Interviewer: An arginine stands out among the largely hydrophobic residues of this site on a VapC family toxin, from a type II toxin-antitoxin system of Betaproteobacteria.

The target is: MLDTNVVSHIMQGRDAGLLARLTNLPVGQLVMSSVTLAELEYGLRRKGQPARLKNALTQVLLRMDVLPWDEKVATCYGEFCTSLEAQGINLSDFDMMIAAHALAVSAILVTRDKAFAQVPQNQYPQWKAEIW

The starting nanobody is: QVQLQESGGGLVQAGGSLRLSCAASEHLSRFYVLGWFRQAPGKEREFVAAIGSVGGRTYYADSVKGRFTISRDNAKRTQYLQMSSLKPEDTAVYYCAADRLVRLIVRPEDYDYWGQGTQVTVSS

The predicted pose of the binder on its target:
């Protein structure tokens, strides 16, 4: 699961290392949360919907699945968010929603935020995050 | 080696309908995007429609939106372009294409695989 920051960098097209990592991935490996799509749609409208960014979002959506943030994810969010807060890990509400989404669907979170490396492996053995 | 083969082109009267087919030598799930392009005499090849392999999202050129529908049948390894309300300006060679890569900006030369083309002629 790609977080919003990673998808935004893909759309900007200036990070050759990131784009190279995406090359030759098996089809169906890339997903995003509907929360990420909400953030991208909001950001696009704030910028007046420039044609380049509209096209970039279209190309991303043609290639990636958008997973719904549903009741199963909401239950996971309550448990995960309170656990991380107890350990002093503070993230934005949307970042926490996306991270809980990745955990709930057993996806690897792809992020540039090293804070997600602090998730205790003994409490969340299925949790994986990668810095791209 | 991936092979794409178009069929279903021909002569049709204005306001008519035509369905193009594109058979692939591989499962369609191996491609990120399937698409159709067209080229009229003396013009550059232009985008017509695309369908994503993941989630089934579709995208259309403004000139064909509401008239053309792209679809796929994974079991038959075939994508389709259903064309309705055809106009003389839709006259072109139609190409199917497939892209295996994650890309941000897709130009005609950036698709990995191309068919040979099928002629569509719309008479007034």

How should we read its mutations?

Designer: The structures and outcomes come from a computer model, so they are plausible but unconfirmed by measurement. Numbering is sequential along each chain, without an antibody scheme. That arginine is target R63, which forms a salt bridge with binder D99.

Interviewer: The first round pairs F31S in CDR1 with V54M in CDR2. What happens?

Designer: F31 grazes target V27, and V54 rests against target M64 and D65. Predicted binding is greatly reduced. With no reliable pose, neither mutation can be singled out.

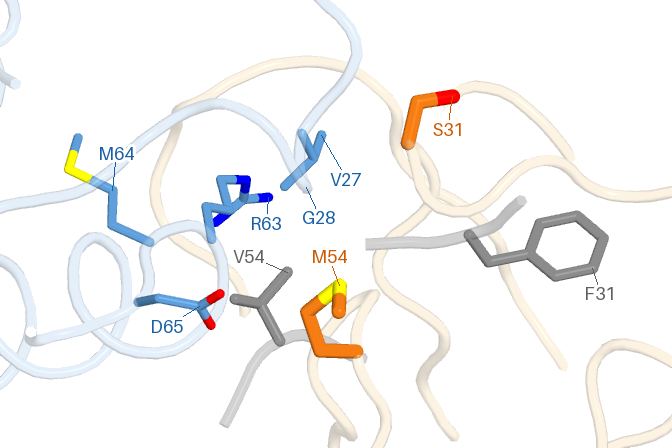
F31S and V54M near target V27, M64 and D65, with old side chains gray, new ones orange and target residues blue. Only one of the repeated predictions is pictured each time, with dashes for its possible hydrogen bonds; the discussion ignores those that don't recur across predictions.

Interviewer: What about R30L with Y32L, both in CDR1?

Designer: R30 skims target V27, while Y32 lies against target V27 and R63 and hydrogen-bonds to the backbone of L25 and P26. This is a poorer predicted binder. Its placement is uncertain, though losing the aromatic ring may contribute.

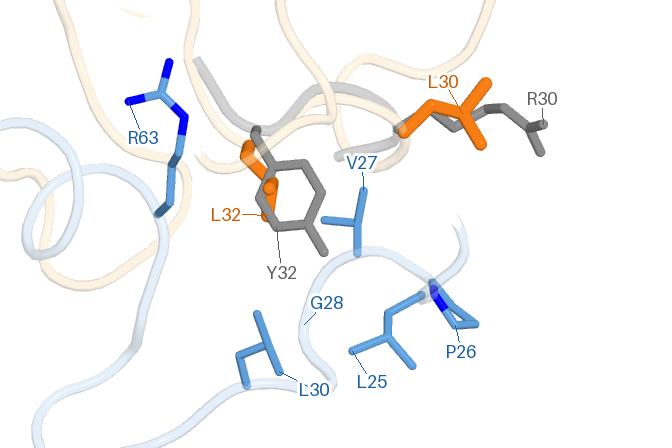
R30L and Y32L beside target L25, P26, V27 and R63.

Interviewer: And Y59Q, in CDR2?

Designer: The tyrosine contacts target T58 and L62. The mutation is predicted to strengthen binding, so this becomes the parent, the design later rounds build on. Glutamine keeps both contacts and adds a hydrogen bond to the target's own Q59, which probably explains the gain.

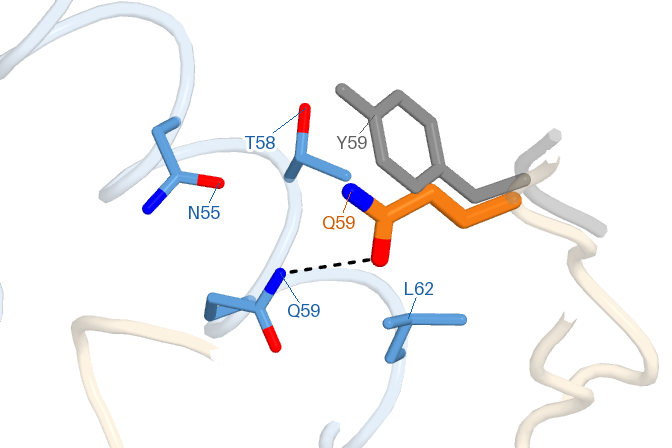
Y59Q with target T58, Q59 and L62.

Interviewer: How does G52V fare with L104N?

Designer: G52 in CDR2 just reaches target L62. L104 in CDR3 covers target I10 and M11, and its backbone hydrogen-bonds to N55. The pair is predicted to bind far worse. No dependable pose emerges; asparagine may suit that greasy patch poorly, or valine may crowd CDR2.

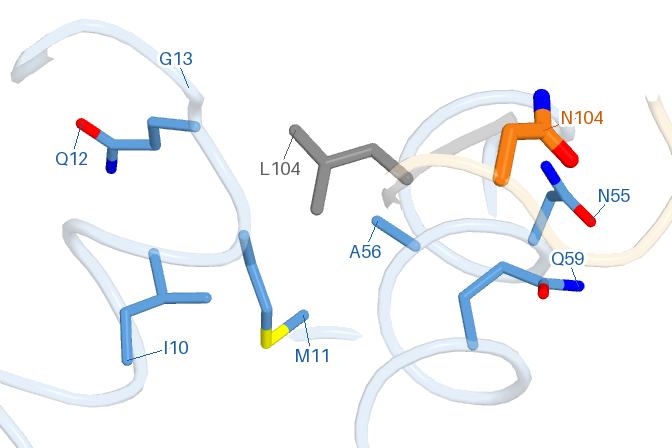
L104N laid onto the parent's pose, near target I10, M11 and N55.

Interviewer: What does Y32E do?

Designer: In this parent, the ring leans on target V27 and R63. The variant is expected to be a much weaker binder. It cannot be placed reliably, but a negative charge near the arginine seems no substitute for aromatic packing.

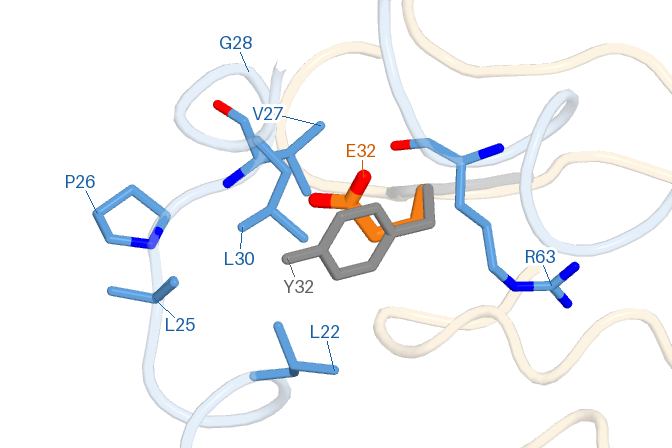
Y32E laid onto the parent's pose, near target V27 and R63.

Interviewer: And R30G?

Designer: R30 only brushes target V27. Predicted binding is reduced. Glycine sits lightly by target V27 and G28, and binder S53 gains a backbone hydrogen bond with target L62, but binder Y32 loses its packing. Added flexibility may unsettle CDR1.

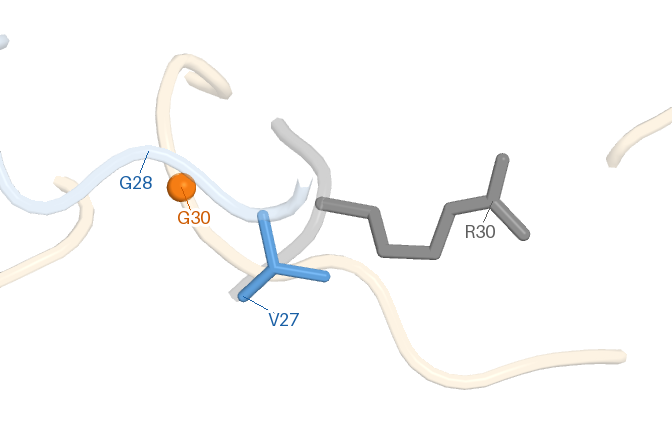
R30G near target V27 and G28, with the parent laid onto the new pose.

Interviewer: What comes of Y32F with V102W?

Designer: Y32 meets target V27 and R63, and V102 in CDR3 meets target L22 and R63. This is a better predicted binder, and both mutations carry forward. F32 adds target T23. W102 keeps valine's partners, reaches target I10, L30, V60 and M64, and makes a backbone hydrogen bond to T23. The large ring plausibly fills a hydrophobic pocket, although this round cannot divide the credit.

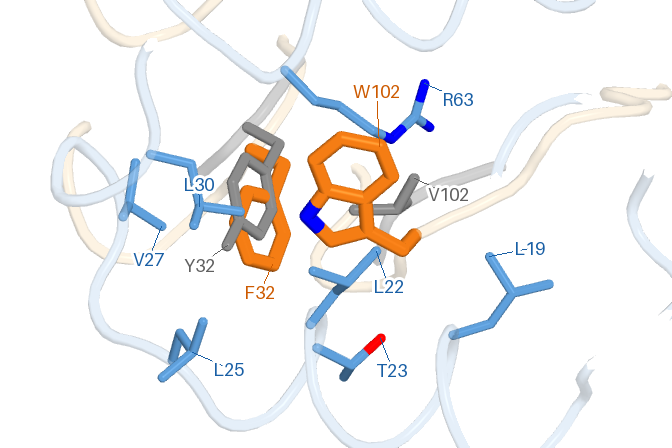
Y32F and V102W among target L22, T23, V27, L30 and R63.

Interviewer: What about L104S?

Designer: L104 now sits against target M11 and A56. The mutation is predicted to weaken binding sharply. Serine merely grazes target Q59, while binder F32's packing and W102's hydrogen bond with target T23 disappear. Leucine's hydrophobic bulk probably helps seat the loop.

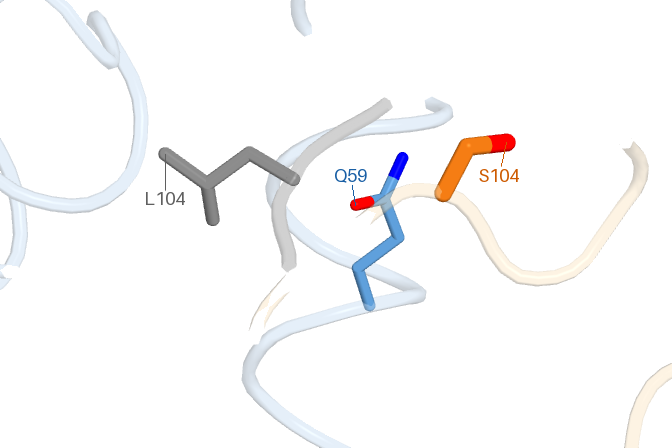
L104S near target Q59, with the parent laid onto the new pose.

Interviewer: And P108V, further along CDR3?

Designer: The proline has no lasting contact with the target. Predicted binding is essentially unchanged, and the parent stays. Valine makes none either, which probably explains the tolerance.

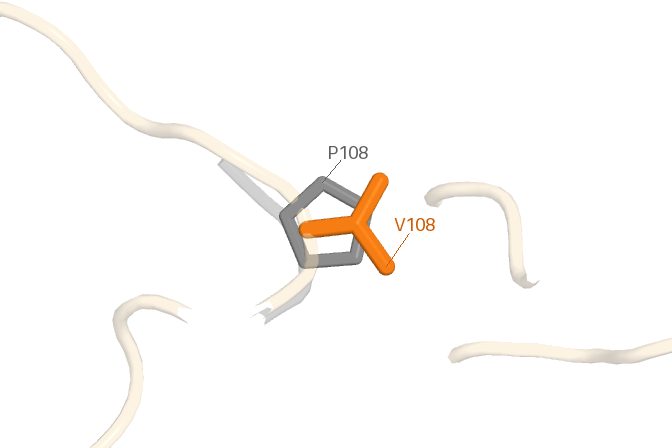
P108V, with no target residue close enough to draw.

Interviewer: How does V54T do?

Designer: V54 here contacts target V27 and G28. The variant is predicted to bind about as well, and is not kept. Threonine touches those residues and target D65 only lightly, while binder A50 gains packing against target L62, perhaps compensating.

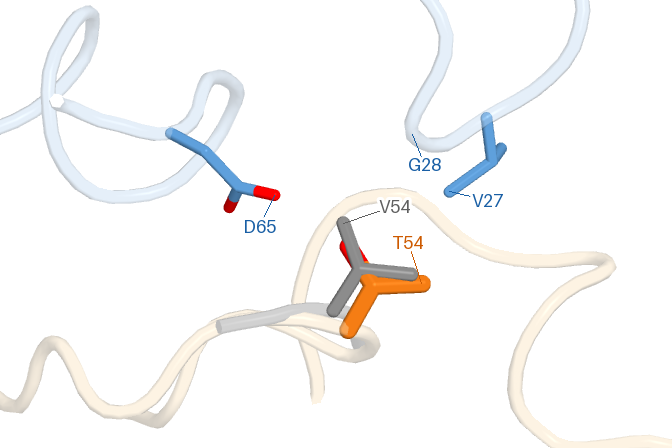
V54T beside target V27, G28 and D65.

Interviewer: What happens with Q59W and R103E?

Designer: Binder Q59 touches target T58 and hydrogen-bonds to target Q59, and the backbone of R103 in CDR3 bonds to target R63. The result is a far poorer predicted binder, with no trustworthy pose. Glutamate might seem a natural partner for the arginine, but either it or the replacement of glutamine could be responsible.

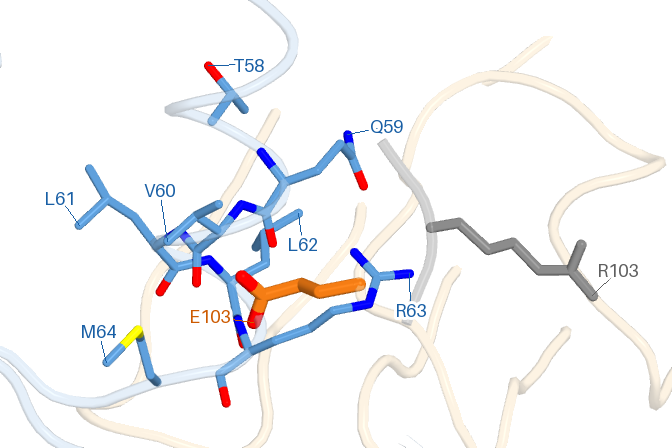
R103E laid onto the parent's pose, near target Q59, L62 and R63.

Interviewer: And G55S with R100A?

Designer: G55 in CDR2 skims target D65, and R100 in CDR3 skims target T23. Predicted binding is about the same, so neither is retained. Serine contacts D65 and hydrogen-bonds to the target backbone at L61 and L62, while alanine still grazes T23. The contacts don't explain why those bonds bring no gain.

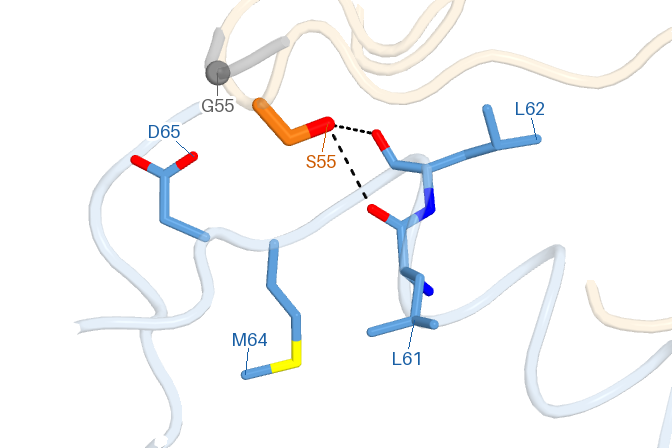
G55S with target L61, L62 and D65.

Interviewer: What about W102V with L104N?

Designer: W102 nestles among target I10, L22, L30, V60, R63 and M64, with L104 against target M11 and A56. A much weaker binder is expected. The pose is unresolved, but both mutations remove hydrophobic surface, a likely cause.

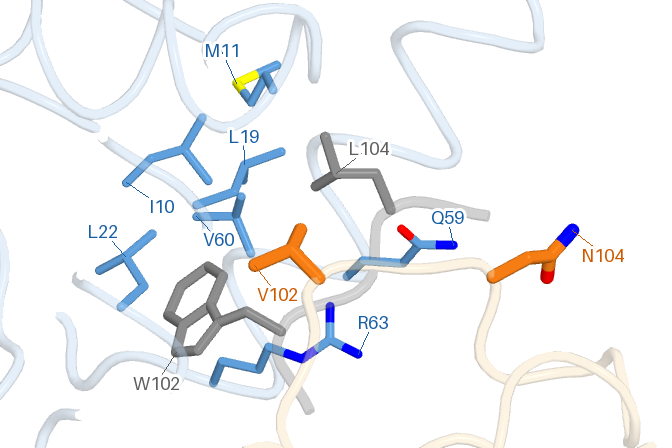
W102V and L104N near target I10, M11, L22 and V60.

Interviewer: And F32Y with W102T?

Designer: F32 contacts target T23, V27 and R63, and W102 occupies its pocket. Together they are predicted to weaken binding when replaced this way. The pose shifts, Y32 keeps only V27 and R63, and T102 hardly reaches target L19 and T23. The vacated pocket may be the cause, though the tyrosine's share is unknown.

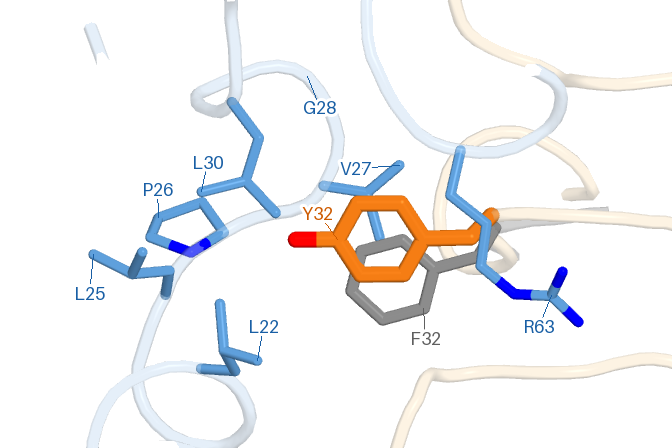
F32Y near target L25, V27 and R63.

Interviewer: How do S29R and R57H fare?

Designer: S29 in CDR1 brushes target V27, and R57 in CDR2 lies along target L61 and L62. Predicted binding is improved, making this the parent. R29 lightly touches target V27 and G28, H57 contacts target L61 and V66, and binder A50 picks up target L62. The compact ring may fit this nonpolar surface better, but either mutation could contribute.

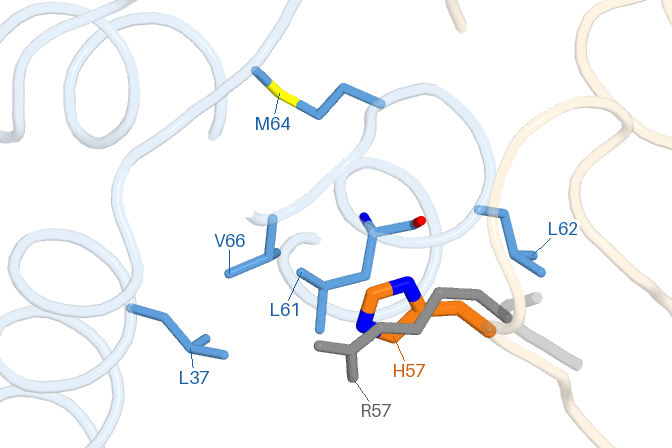
R57H with target L61, L62 and V66.

Interviewer: What does W102I with L104S do?

Designer: W102 fills the same pocket, now also pressing on target T23, and L104 still meets target M11 and A56. The variant is predicted to bind far worse. It has no convincing pose; presumably the smaller side chains cover too little hydrophobic surface.

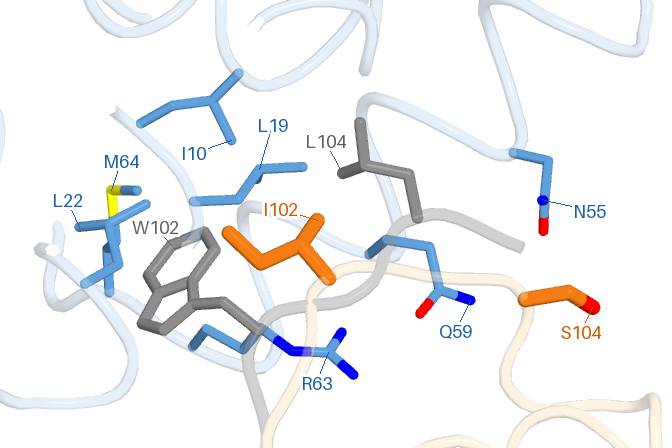
W102I and L104S near target I10, L22, R63 and M64.

Interviewer: Which design is best overall?

Designer: The one carrying S29R, Y32F, R57H, Y59Q and V102W, which is expected to be a much stronger binder than the start.

Its sequence is: QVQLQESGGGLVQAGGSLRLSCAASEHLRRFFVLGWFRQAPGKEREFVAAIGSVGGHTQYADSVKGRFTISRDNAKRTQYLQMSSLKPEDTAVYYCAADRLWRLIVRPEDYDYWGQGTQVTVSS

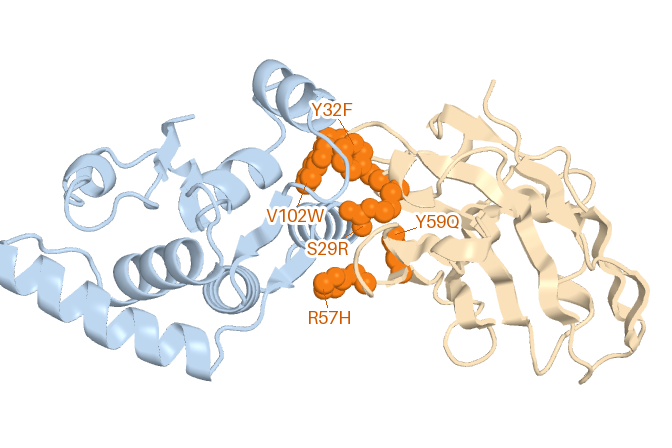
The final complex, target pale blue and binder pale orange, with side chains that differ from the start as orange spheres.

Interviewer: So what does this target want from a binder?

Designer: The predictions favor hydrophobic anchors in CDR3: tryptophan at 102 for the pocket around target L22 and V60, and leucine at 104 against target M11 and A56. Around target R63, the favored binder offers an aromatic ring at 32, a salt bridge from D99, which is never varied, and backbone hydrogen bonds from 101 and 103. Glutamine suits binder position 59, while H57 and R29 are supported only as a pair. The predictions argue against shrinking 102, a small polar residue at 104, glutamate at 32 and glycine at 30.